The target was an endonuclease from Actinomycetota, possibly a single domain of it.

Target sequence: MIPSAGAPGHRHDDPVPPHQPDRSTRLEQALSRDGADCTWCRREFDRNTRPTTDHLVPKVKGGPSWLENELAACPRCNRARGHTSPVDWLAECERRGWSPDRPRVTALLRSLEAAIATHGGQRRARHYLSAQLRRLDRGTDNSRN

Starting minibinder: NRALRRRASRLRTILLLMGMLFEEAMASPEGRDPRKARQARRRYEANKRAIEAELREVARRMA

In silico complex, binder last:
């Protein structure tokens, strides 16, 4: 059976497009979107450092399994971050002396916000994300000073 | 031209990683489901074709 792709039923019961590619495909798409390095520690992926899926809004906080909520991270960063918020983890990566891809994370958070607004639902993730974006805006202003 | 060479190198790395991820998926229990395996293969091949097309375009620009 071929999964439905945008059928009319999606509009009355689904807060998000019901069809997303499987996890492996989404990780391939994240690599194509973002490049072949870890978002957090910037280590290049290769046969020895394979990419894993990390979630901007953690699943335990209501984060959806959507490409817009996913990025590629090395296994070490994925484990070390755990359920730490994107803003807190960016700060921790910088405290460690790393150069995390803050522009990528910021752009992804905004893209996820737009996706939630378009498709509706995701109430927990929406609130979490709004708080994260407000923190990023304040942090940007503070770091300039 | 240096930017084009870097883009080509990045695209080749992504192709390698996609192949590794696809092989792992096919070897997993999920890959043994014929329907899921067909879907995964179709998507992998479509993505691979798109990246290969970008590589050909980069090569054309460098010629």
């Amino acid at each position: 059976m071929i999964p439905s792709a945008g059928a009319p039923g999606h509009r009355h019961d689904d807060p998000v497009p019901p069809h997303q590619p499987d996890r492996s495909t989404r990780l391939e798409q994240a690599l194509s979107r973002d490049g072949a390095d870890c978002t957090w520690c910037r280590r290049e992926f290769d046969r020895n450092t394979r990419p894993t899926t990390d979630h901007l809004v953690p699943k335990v906080k209501g984060g959806p399994s959507w490409l817009e909520n996913e990025l590629a991270a090395c296994p070490r960063c994925n484990r070390a971050r755990g359920h730490t918020s994107p803003v807190d983890w960016l700060a921790e990566c910088e405290r460690r002396g790393w150069s995390p891809d803050r522009p990528r994370v910021t752009a992804l958070l905004r893209s996820l916000e737009a996706a939630i607004a378009t498709h509706g639902g995701q109430r927990r993730a929406r609130h979490y994300l709004s708080a994260q974006l407000r923190r990023l805006d304040r942090g940007t202003d503070n770091s300039r000073n | 031209n240096r930017a084009l060479r870097r883009r080509a190198s990045r695209l080749r790395t992504i192709l390698l990683l996609m192949g590794m991820l696809f092989e792992e998926a096919m070897a997993s229990p999920e890959g043994r489901d014929p329907r899921k395996a067909r879907q995964a293969r179709r998507r992998y091949e479509a993505n691979k074709r798109a990246i290969e097309a970008e590589l050909r375009e980069v090569a054309r620009r460098m010629a």

Every structure and outcome here was predicted, and none came from a measurement.

## Candidate 1: L17V/L21S

L17V/L21S left predicted affinity about the same. Both substitutions shrank leucines on the binder's first helix, but neither version could be placed reliably on the target, so there were no contacts to compare. The starting design remained the incumbent.

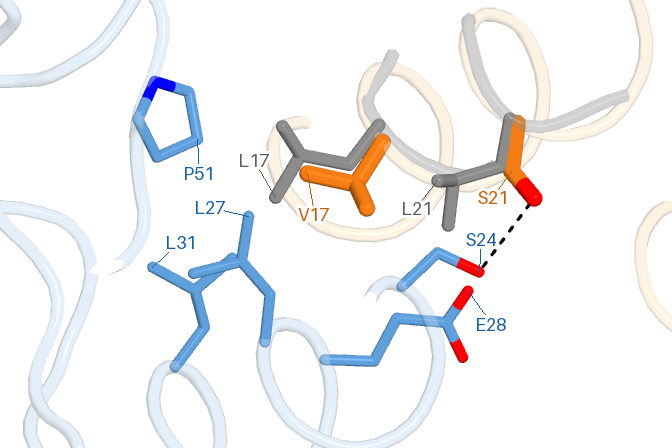
L17V/L21S near target L27, E28 and L31, with the old binder overlaid on the new pose, old side chains in gray, new ones in orange and target residues in blue. Each close-up shows one of several predicted models, with close polar atoms joined by dashes; the discussion ignores those that don't recur across predictions.

## Candidate 2: I14V/M20L

I14V/M20L was predicted to strengthen binding and became the incumbent. A credible pose emerged, with the first helix setting V14 against target L31, S32 and G35, and L20 against target R47. Shorter hydrophobic side chains may have let the helix settle closer, though neither substitution was tested alone.

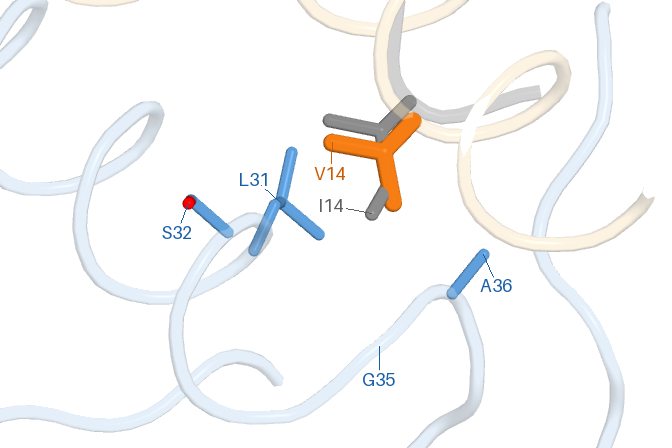
I14V beside target L31, S32, G35 and A36.

## Candidate 3: L20Q/Y44K

With L20Q/Y44K, predicted affinity decreased sharply. Binder L20 had rested against target R47, while Y44, on the second helix, only grazed target E28. The candidate had no dependable pose. Polar glutamine may have been a poor partner for the arginine's hydrocarbon stem, but Y44K could also have contributed.

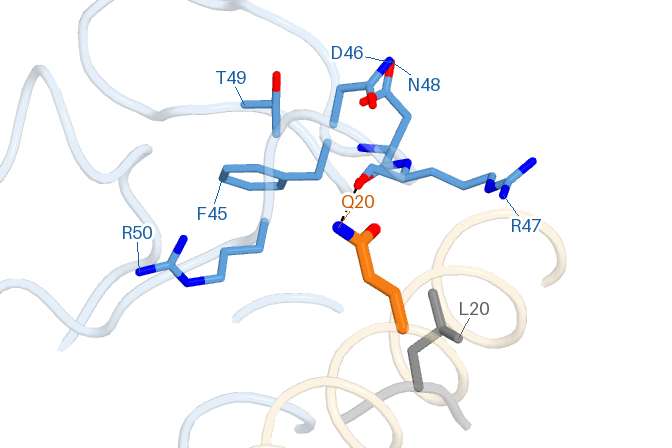
L20Q near target F45, D46, R47 and R50.

## Candidate 4: R43H

R43H, on the second helix, greatly increased predicted affinity and was carried forward. Histidine lay against target P21 and T25, just as arginine had. The gains appeared elsewhere: binder V14 reached target A36, binder L21 met target E28, and binder N47 hydrogen-bonded to that glutamate's backbone. A compact, mostly neutral ring may have allowed both helices to seat better.

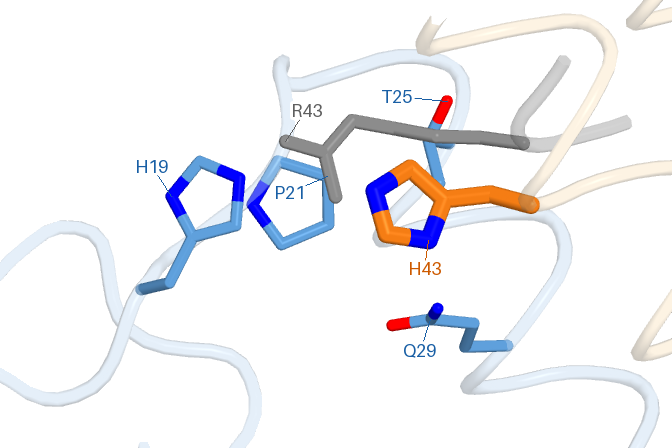
R43H with target H19, P21, T25 and Q29.

## Candidate 5: L21K

L21K was predicted to weaken binding severely. The leucine had nestled against L27 and E28 on a target helix, and with lysine the binder's placement became uncertain. Although the nearby glutamate offered an opposite charge, the site apparently needed nonpolar contact more.

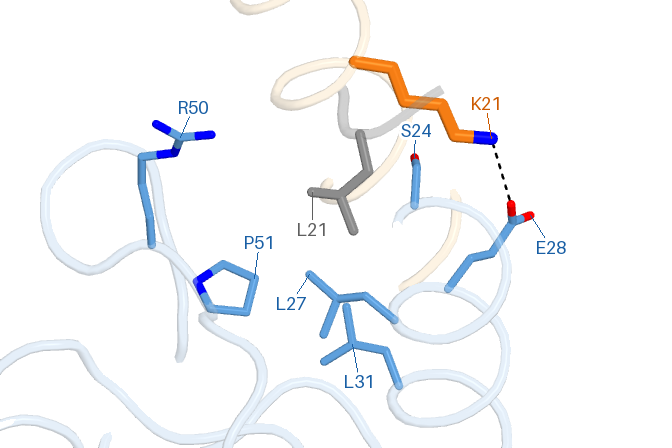
L21K among target S24, L27, E28 and L31.

## Candidate 6: A40Q/I51M

Predicted affinity hardly moved with A40Q/I51M, and the incumbent stayed. On the second helix, A40 had skimmed target D22 and T25, whereas Q40 pressed against D22 and hydrogen-bonded to it. Binder M51 kept isoleucine's contact with target S32. The new hydrogen bond may have merely repaid the cost of displacing water.

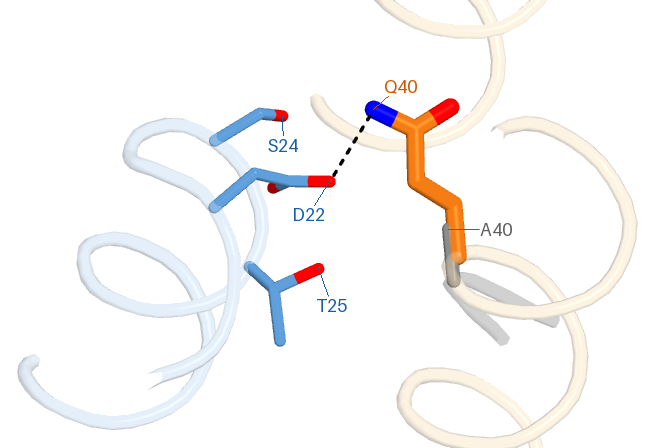
A40Q near target D22, S24 and T25.

## Candidate 7: M18Y/N47H

M18Y/N47H brought a large decrease in predicted affinity. Binder M18 had leaned on target E28, while binder N47 hydrogen-bonded to target S32 and the E28 backbone. With both replaced by rings, no reliable pose remained, and either could have disturbed the fit along this target helix.

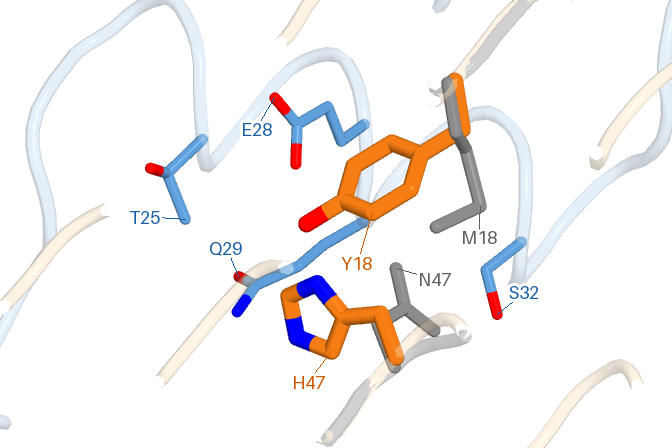
M18Y/N47H overlaid on the earlier pose, with target T25, E28, Q29 and S32.

## Candidate 8: M18Y

M18Y alone was also predicted to weaken binding greatly. It was enough to unsettle the pose with binder N47 intact, leaving the effect of N47H unknown. Flexible methionine probably fitted against target E28 in a way that a broad, rigid ring could not.

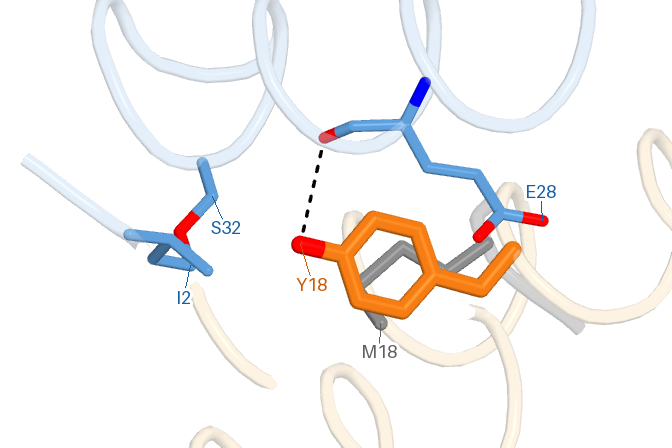
M18Y beside target I2, E28 and S32.

## Candidate 9: L20Y

After L20Y, predicted affinity fell steeply. Tyrosine touched target R47 and R50, as leucine had, so the contacts did not explain the loss. Aromatic rings often pair well with arginine, but this site may have suited leucine's smaller, branched shape.

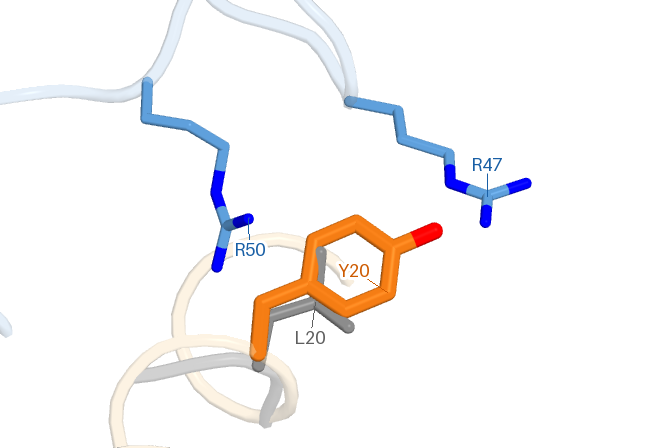
L20Y with target R47 and R50.

## Candidate 10: L21F

L21F decreased predicted affinity by a wide margin. Leucine's fit against target L27 and E28 gave way to an uncertain pose. Taken with the lysine result, this suggested that shape mattered at binder position 21 as well as hydrophobicity.

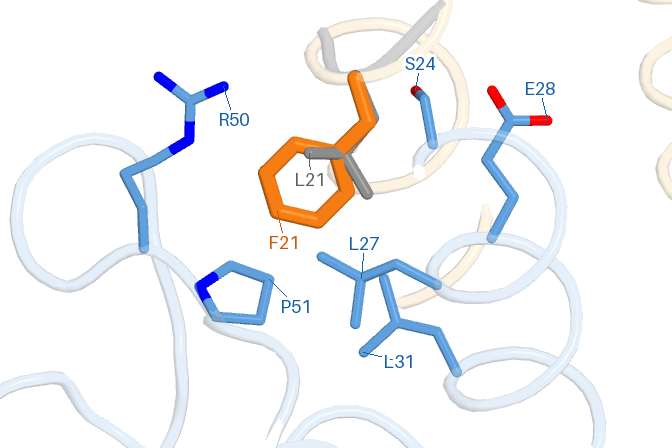
L21F overlaid on the earlier pose, near target S24, L27, E28 and L31.

## Candidate 11: L17W/M18R

L17W/M18R was expected to bind far more weakly. Binder L17 had been tucked against target A36, F45 and D46, with binder M18 against target E28, and the candidate found no convincing placement. Tryptophan may have crowded the leucine's niche, though its effect could not be separated from the arginine's.

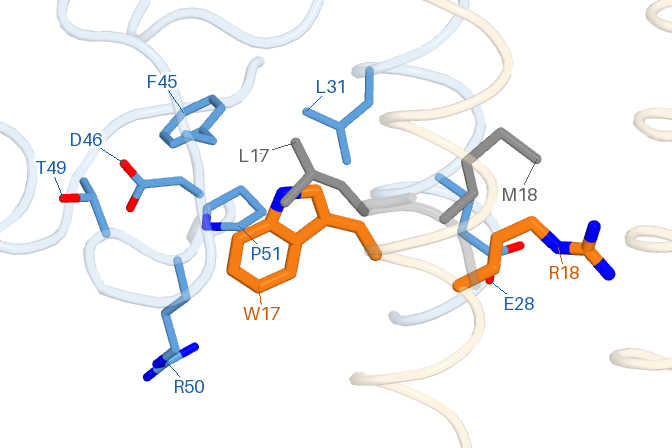
L17W/M18R among target E28, L31, F45 and D46.

## Candidate 12: F22R/Q39S

F22R/Q39S made little difference to predicted binding and was not kept. Where binder F22 had only brushed target E28, R22 formed a salt bridge with it and a hydrogen bond to target T25. Binder position 39 lost a faint contact with target H19. Once again, added polar bonds came with no net gain.

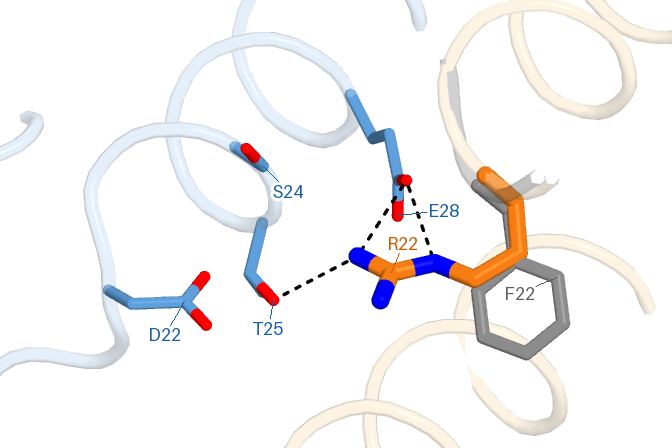
F22R near target D22, S24, T25 and E28.

## Candidate 13: L21I/A25S

Predicted affinity increased with L21I/A25S, making it the incumbent. Binder I21 retained target L27 and E28 and added S24. Binder S25 lightly touched target D22 as well as S24, which alanine had already grazed, while binder L17 lost target A36. Isoleucine may have offered a better shape at the same size, but the gain belonged to the pair.

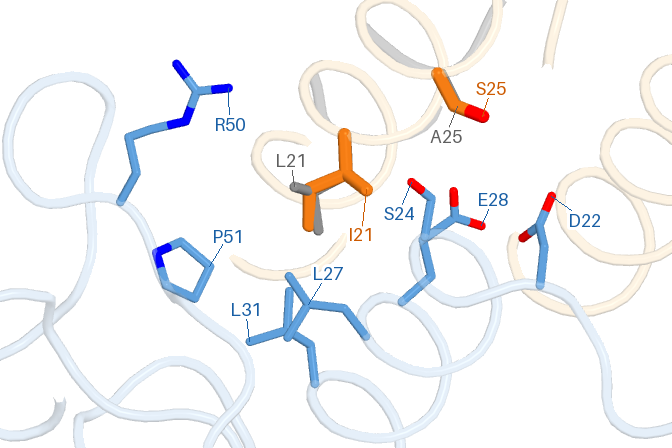
L21I/A25S with target D22, S24, L27 and E28.

## Candidate 14: E24Y/S25T

E24Y/S25T was predicted to weaken binding drastically, and the pose became unreliable. Tyrosine removed the charge behind binder E24's salt bridge to target R50, a plausible cause. Threonine also added bulk near target D22 and S24, and could have shared the blame.

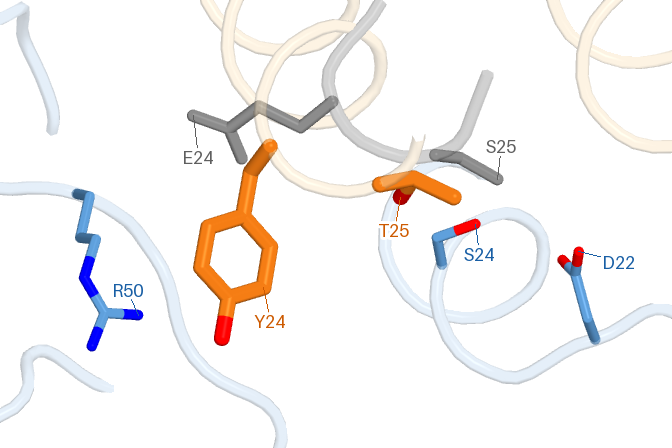
E24Y/S25T near target D22, S24 and R50.

## Candidate 15: V14H/M18R

V14H/M18R produced a steep decrease in predicted affinity. Binder R18 gained a salt bridge to target E28, but binder H14 kept only target L31, losing G35 and A36. Binder T13, L17 and E24 also parted from target A36, D46 and R50, respectively. The larger histidine may have displaced the first helix, although neither substitution was isolated.

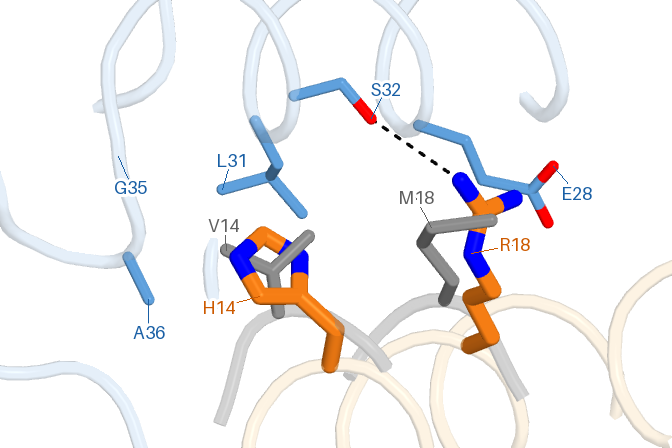
V14H/M18R beside target E28, L31, G35 and A36.

## Candidate 16: Q39R

Q39R was predicted to make binding much weaker. Neither glutamine nor arginine held a lasting target contact here, yet farther along the second helix, binder I51 lost target S32. That hinted at an indirect shift, which the local contacts did not explain.

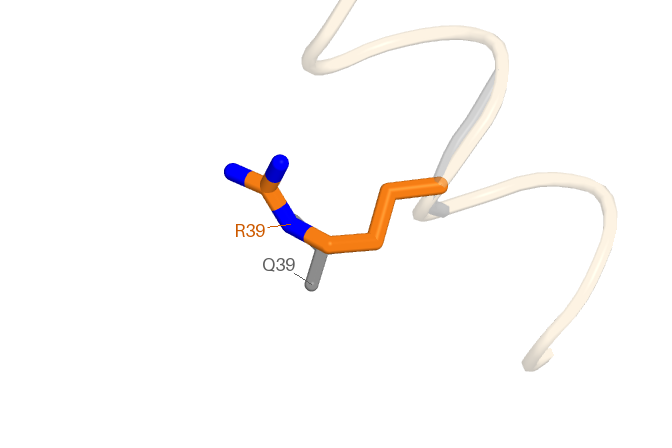
Q39R with the old binder overlaid on the new pose and no target residue close enough to draw.

## What the predictions favored

The best design combined I14V/M20L/L21I/A25S/R43H, with a confidently modelled interface and far higher predicted affinity than the start.

Final sequence: NRALRRRASRLRTVLLLMGLIFEESMASPEGRDPRKARQARRHYEANKRAIEAELREVARRMA

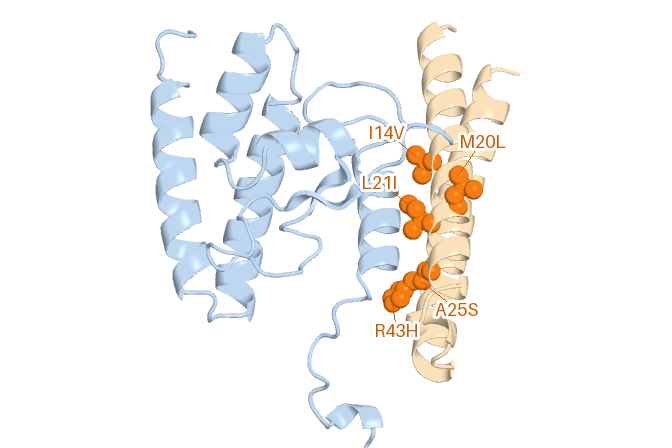
The final complex, with the target in pale blue, the binder in pale orange and side chains that differ from the start as orange spheres.

The predictions favored a first helix with modestly sized, nonaromatic hydrophobic side chains. Binder V14 fitted target L31, G35 and A36; L17 met target L31, F45 and D46; flexible M18 lay on target E28; L20 rested on target R47 and R50; and I21 covered target S24, L27 and E28. Binder T13 and L16 extended this face to target A36 and R47, and acidic E24 paired with target R50.

On the second helix, the predictions preferred histidine to arginine at position 43, against target P21 and T25, while hydrophobic I51 met target S32. Binder E30, in the loop, remained near the like-charged target D22, an untested possible liability.

The substitutions to avoid on their own were tyrosine at binder position 18 or 20, lysine or phenylalanine at 21, and arginine at 39. Larger rings at 14 or 17, arginine at 18, glutamine at 20 and loss of the acid at 24 were suspect too, though tried only in pairs. Overall, this target appeared to reward a close, compact fit more reliably than extra hydrogen bonds or salt bridges.